The surface our nanobody covers is a helix rich in acids and isoleucines, together with a stretch near the N-terminus of the same chain. It belongs to a ParE-like toxin domain-containing protein from a type II toxin-antitoxin system of Gammaproteobacteria.

Here is the target: MSGELSEAGIEVYESPVFKKALDMLCDEDVAIIEDEIDIIIANPEIGQQKRGDLSYLRVHKFSLNGQQVLLGYNWQEEKLTLHLLMKISTITPKSVARLI

And here is the starting nanobody: QVQLQESGGGLVQAGGSLRLSCKASGITFSTYNMTWYRQAPGKERELVALITTKGYTYTVDSVKGRFTISRDNVQNTVYLEMNNLKPEDTAVYYCNAQNSNGRLRYWGQGTQVTVSS

A model of the two together, with the target as the first chain:
Amino acid sequence: MSGELSEAGIEVYESPVFKKALDMLCDEDVAIIEDEIDIIIANPEIGQQKRGDLSYLRVHKFSLNGQQVLLGYNWQEEKLTLHLLMKISTITPKSVARLI
Amino acid sequence: QVQLQESGGGLVQAGGSLRLSCKASGITFSTYNMTWYRQAPGKERELVALITTKGYTYTVDSVKGRFTISRDNVQNTVYLEMNNLKPEDTAVYYCNAQNSNGRLRYWGQGTQVTVSS
Repeated sequence: MSGELSEAGIEVYESPVFKKALDMLCDEDVAIIEDEIDIIIANPEIGQQKRGDLSYLRVHKFSLNGQQVLLGYNWQEEKLTLHLLMKISTITPKSVARLI
Repeated sequence: QVQLQESGGGLVQAGGSLRLSCKASGITFSTYNMTWYRQAPGKERELVALITTKGYTYTVDSVKGRFTISRDNVQNTVYLEMNNLKPEDTAVYYCNAQNSNGRLRYWGQGTQVTVSS
């Protein structure tokens, strides 16, 4: 009786917007983002699903160095698409209010 | 051959504590994220806690402050320390090993935790 059941892996895809945002972070912050991606992979419904024309998007919120970070993603059929990554300052622009 | 073997489950009164262990063999343990899931009868399996290869931890809100995940890469073992147990924590607890990007996933057979009121 071993616990040797294995499952097929998942595919991870990054949008150009997500990749650009990640490229602007230092190595320490990137490591935290990678850990939060692993949390999403283990629990894909952790992010809040958005409504209407944004319904393809789930948003996972977490703290990075005292700032709120939003990671927008889509999960379907073992495919993870990383769409956006943004830090929220004390003053939140109106353009991102739907993502919060 | 990959094996994940959970131990440490059992019957405990509400307010009590248990420590679950999951020993892994057949993988390079330090390169796998380790996760505890649980499944109560008639319910879907849910994530409880995760620890990454770098030691970053995540615990779901329902058990935050009561459960602690840790790992020992020398002993190839992940632990779940469960304190202030409640009847709602009654479930089969499963250990899971997952490499980066989730391409390889392995499951243990589970260990029963029963919390009586």

Every structure and binding effect we discuss is a model's prediction, and none has been measured. Residues are numbered sequentially along each chain, without an antibody scheme. All mutations are in the binder, each made on the best design so far, the parent.

## Mutant 1

Y56M/Y58I is predicted to bind far worse. In the parent, both CDR2 tyrosines rest on target Ile39, and Tyr56 hydrogen-bonds to target Glu36. The mutant cannot be placed reliably, so we cannot say which loss matters.

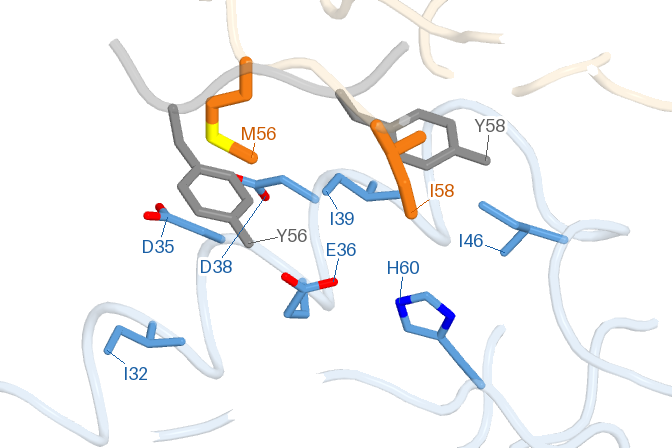
Y56M/Y58I near target Glu36, Ile39 and Ile46, with old side chains gray, new ones orange and target residues blue. These views use one predicted model apiece and draw its polar contacts as dashes; the text follows the consensus of the predictions, so the two can differ.

## Mutant 2

With N33Q/Y56R/Y58F, predicted affinity falls sharply. The same tyrosines change, along with Asn33 in CDR1, which hydrogen-bonds to target Asp38. Again no trustworthy complex emerges, and the three effects cannot be separated.

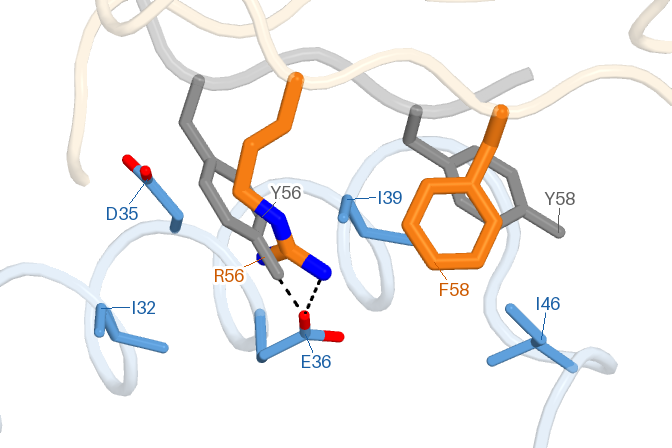
Y56R/Y58F beside target Asp35, Glu36, Ile39 and Ile46.

## Mutant 3

N33T/S100H/G102R is expected to enhance affinity. In CDR3, Ser100 has no lasting contact, whereas histidine lies against target Val12 and Ile41 and hydrogen-bonds to Glu34 and Asp38. Binder Thr33 keeps the bond to Asp38, and Arg102 finds no stable partner.

A ring that can both pack and donate hydrogen bonds plausibly suits this mixed patch, although histidine is not tested alone. This mutant becomes the parent.

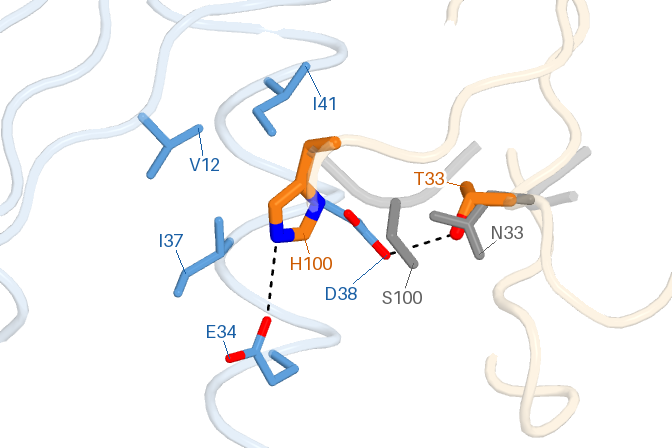
S100H/N33T with target Val12, Glu34, Asp38 and Ile41.

## Mutant 4

The calculation favors L50V/Y56R. Binder Arg56 keeps the tyrosine's contact with target Ile39 and forms a salt bridge to Glu36, while the smaller Val50 only grazes the helix. Charge pairing is a likely contributor. Since Y56R also appears in mutant 2, its surroundings evidently matter. We carry both mutations forward.

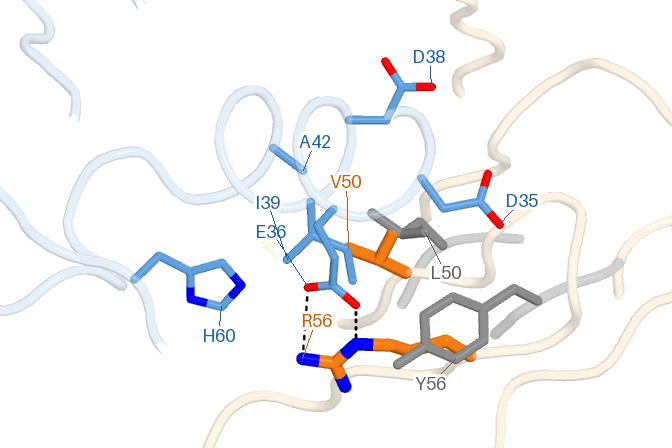
Y56R/L50V facing target Glu36, Ile39 and Ala42.

## Mutant 5

With R103N alone, predicted affinity rises. Asparagine keeps the backbone hydrogen bond to target Gly9 but gives up a salt bridge to Glu11. Elsewhere, binder Asn101 gains a bond to target Glu34, and binder Arg105 one to the backbone of target Ala8. The benefit may therefore come from how the rest of CDR3 settles. Asn103 joins the parent.

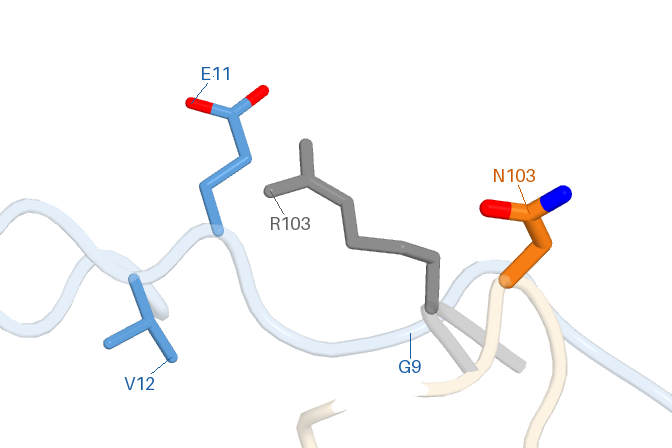
R103N next to target Gly9, Glu11 and Val12.

## Mutant 6

R105K/Y106N is strongly disfavored by the calculation. Binder Arg105 pairs with target Glu7 and Glu78, while lysine retains only the Glu78 bridge. Asn106 loses the tyrosine's packing against target Glu4 and Ser6, and the nanobody shifts. Lysine keeps the charge but perhaps cannot replace arginine's broad array of hydrogen-bond donors.

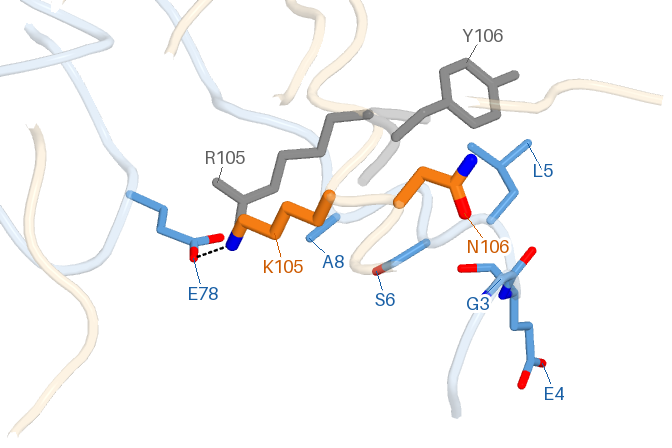
R105K/Y106N near target Glu4, Ser6 and Glu78, with the old binder laid onto the new pose.

## Mutant 7

T33R/R56N/R105S is expected to reduce affinity greatly. It removes the arginines that pair with target Glu36, Glu7 and Glu78, and puts a long side chain where threonine meets target Asp38. With no dependable placement for the mutant, those remain only possible causes.

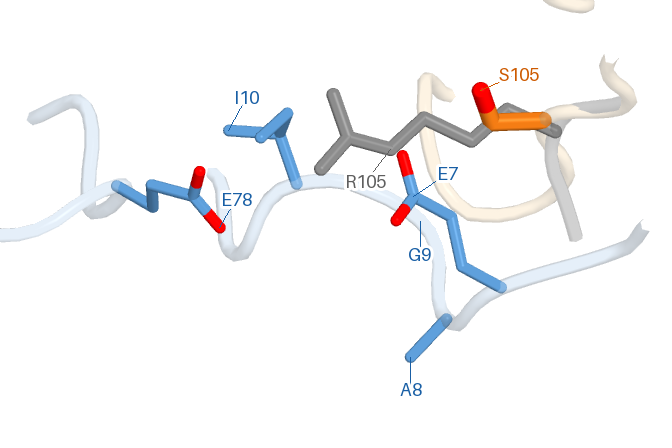
R105S near target Glu7 and Glu78, with the mutant laid onto the parent's pose.

## Mutant 8

For K54I/Y106F, predicted affinity drops steeply. Binder Ile54 keeps its backbone bond to target Asp35, but its side chain now lies against Ile32. Binder Phe106 still touches target Ser6 and loses Glu4. Removing a positive charge beside an acidic helix may hurt, though these modest changes hardly explain so large a fall.

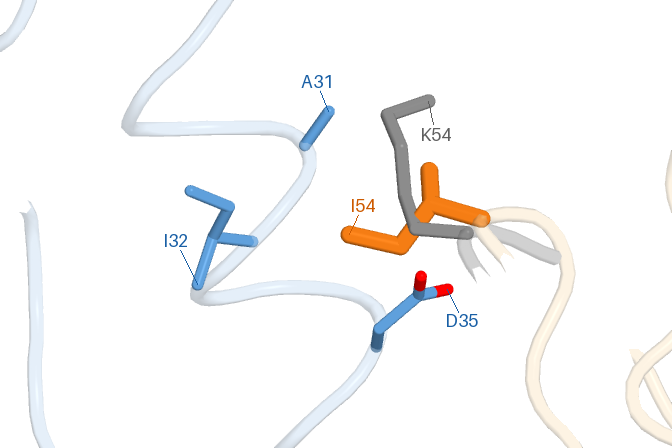
K54I beside target Ala31, Ile32 and Asp35.

## Mutant 9

Y58T/L104D is predicted to bind worse. Binder Tyr58 hydrogen-bonds to target Asn43 and leans on Ile46, and threonine holds neither contact. Position 104 only skims the target either way, but aspartate brings a negative charge near target Glu7. Either mutation could be responsible.

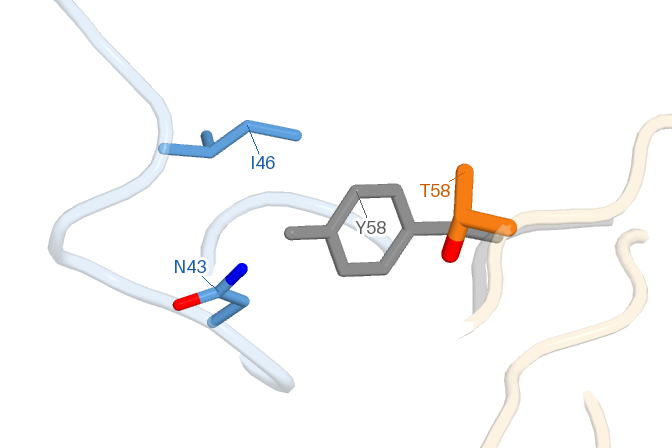
Y58T with target Asn43 and Ile46.

## Mutant 10

The calculation strongly disfavors Q98N/H100R/Y106Q. The shorter Asn98 loses glutamine's hydrogen bond to target Asp38. Binder Arg100 forms salt bridges with target Glu34 and Asp38 but keeps only Ile41 among histidine's packing partners. Binder Gln106 leaves target Ser6, and the whole nanobody moves. New salt bridges apparently cannot compensate for the altered fit.

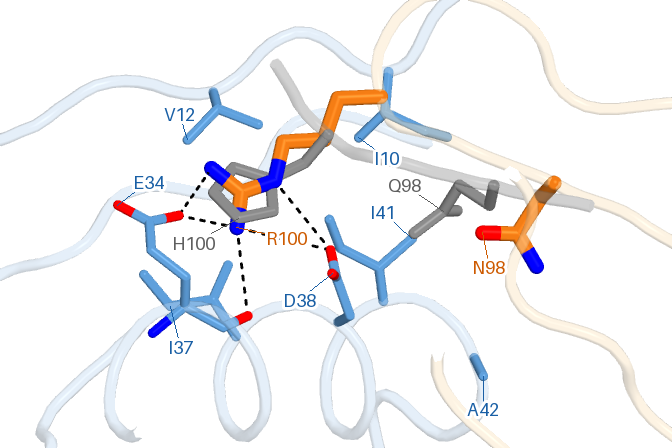
H100R/Q98N among target Glu34, Ile37, Asp38 and Ile41.

## Mutant 11

Predicted affinity falls with R56K/L104E/R105L. Binder Lys56 preserves the bridge to target Glu36, but Leu105 loses those to target Glu7 and Glu78, along with the hydrogen bonds to the target's backbone. That seems the likeliest cost, though binder Glu104 also puts an acid near Glu7.

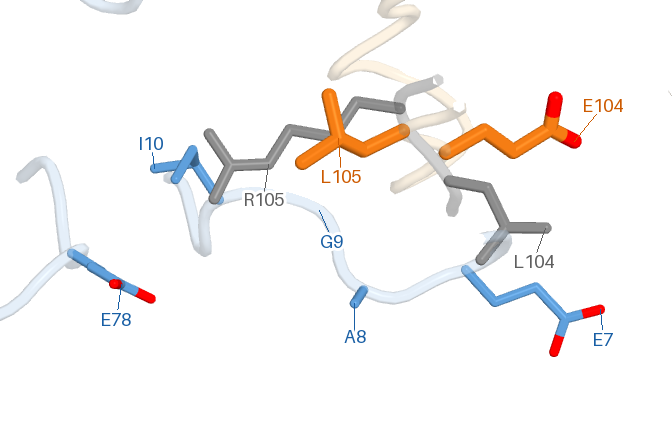
R105L/L104E beside target Glu7, Gly9 and Glu78.

## Mutant 12

T33D/N99S is predicted to bind much worse. Binder Thr33 sits against target Asp38, so aspartate there brings two negative charges together. Position 99 has little contact to lose, which makes repulsion the natural reading.

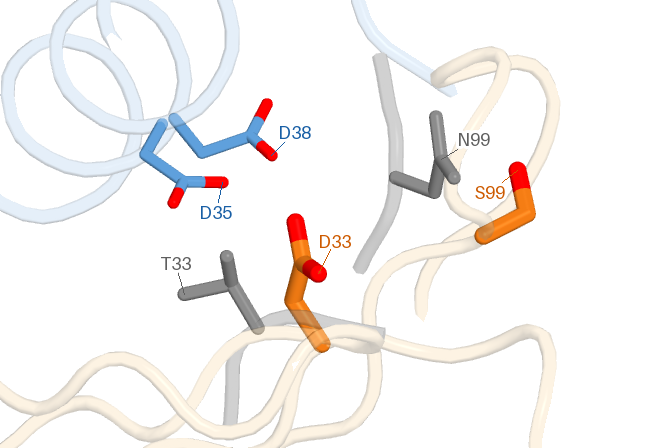
T33D/N99S near target Asp35 and Asp38.

## Mutant 13

T52I/L104R is expected to reduce affinity. Binder Ile52 still lies against target Asp35 and Ile39 but has no hydroxyl to bond with the acid. Binder Arg104 gains hydrogen bonds to target Ser6, while Arg56 loses packing against the helix. The losses in CDR2 may outweigh the gains.

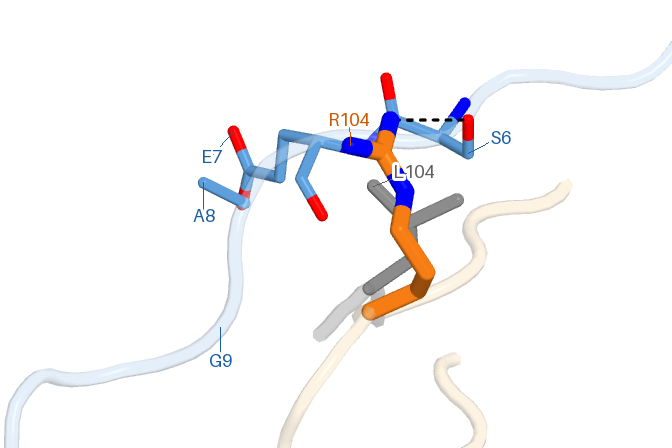
L104R along target Ser6, Glu7, Ala8 and Gly9.

## Mutant 14

With T53I/K54F/Y106A, predicted affinity falls a long way. Binder Thr53 and Lys54 both hydrogen-bond to target Asp35, the lysine through its backbone, and their replacements do not. Binder Ala106 trades target Glu4 and Ser6 for Leu5. Surrounding a carboxylate with nonpolar groups is probably costly, as losing the tyrosine may be.

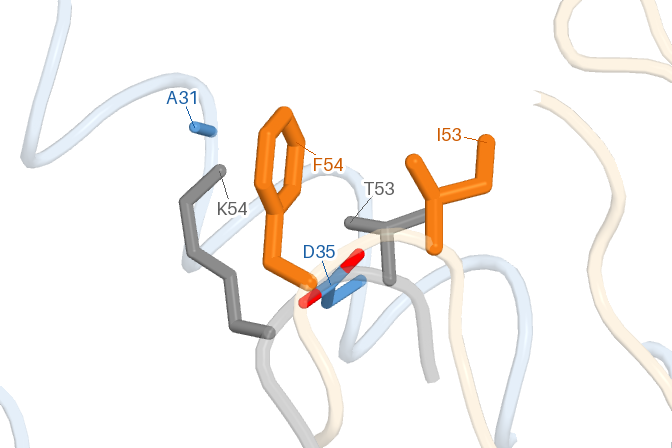
K54F/T53I beside target Ala31 and Asp35.

## Mutant 15

T52S/Y58P is predicted to bind better. Binder Ser52 keeps the hydrogen bond to target Asp35, and neighboring Thr53 adds one from its backbone. Binder Pro58 gives up the bond to target Asn43 but nestles against Ile39 and Ile46. Together, a smaller hydroxyl residue and a compact ring may seat CDR2 more snugly. We keep both.

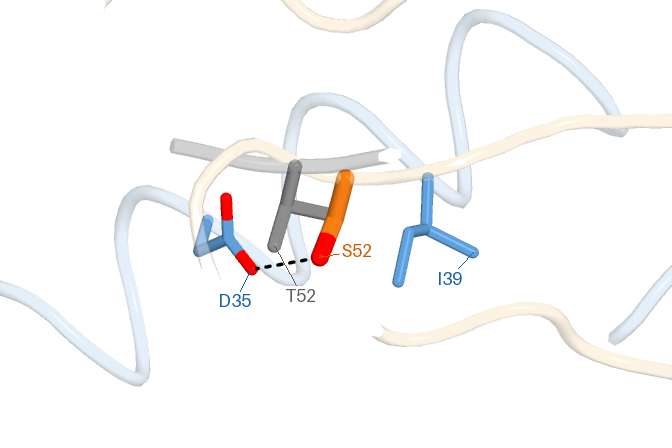
T52S with target Asp35 and Ile39.

## Mutant 16

S52H/N103L is heavily disfavored by the calculation. Binder His52 touches target Asp35 without serine's hydrogen bond, and binder Thr53 loses its backbone bond to that acid. Leu103 retains the backbone bond to target Gly9, so suspicion falls mainly on histidine's bulk. The parent stands.

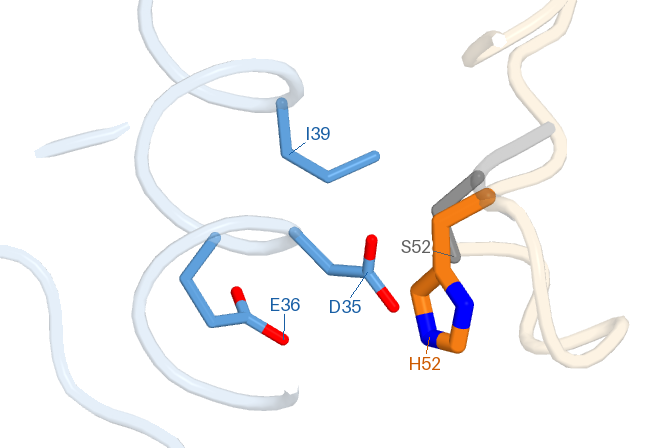
S52H near target Asp35, Glu36 and Ile39.

## What this target wants

The best design overall is mutant 15, which carries N33T/L50V/T52S/Y56R/Y58P/S100H/G102R/R103N. Its interface is modelled with confidence, and it is predicted to bind far better than the start.

Here is its sequence: QVQLQESGGGLVQAGGSLRLSCKASGITFSTYTMTWYRQAPGKERELVAVISTKGRTPTVDSVKGRFTISRDNVQNTVYLEMNNLKPEDTAVYYCNAQNHNRNLRYWGQGTQVTVSS

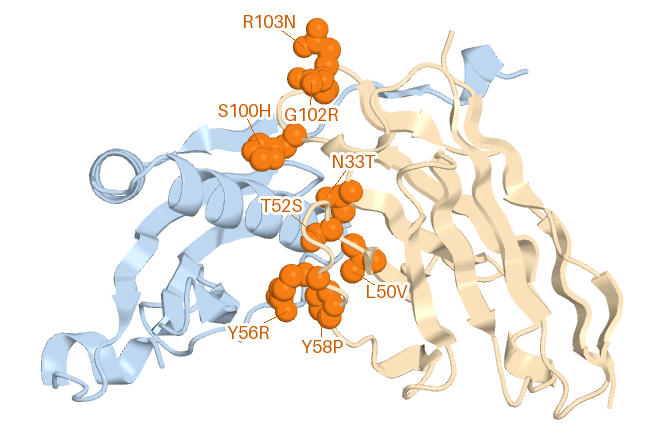
The final complex, with the target pale blue, the binder pale orange and side chains that differ from the start as orange spheres.

Most mutations come in groups, so our preferences for single positions are inferences. Along the helix, the predictions favor hydrogen-bond donors that fit closely. That means small hydroxyl residues at binder positions 52 and 53 with lysine at 54 for target Asp35, and a positive side chain at 56 for Glu36. Around target Glu34, Asp38 and Ile41, they favor binder Thr33, Gln98 and His100. Proline at 58 supplies nonpolar cover for target Ile39 and Ile46.

At the N-terminal stretch, they favor binder Arg105 for target Glu7 and Glu78, with tyrosine at 106. Position 103 bonds through its backbone, and asparagine is preferred there to arginine.

The predictions argue against acids beside target Asp38 or Glu7, bulky or nonpolar replacements around Asp35, and replacing the binder's Arg105 and Tyr106. Even on this acidic surface, extra positive charge appears to help only where it preserves the surrounding fit.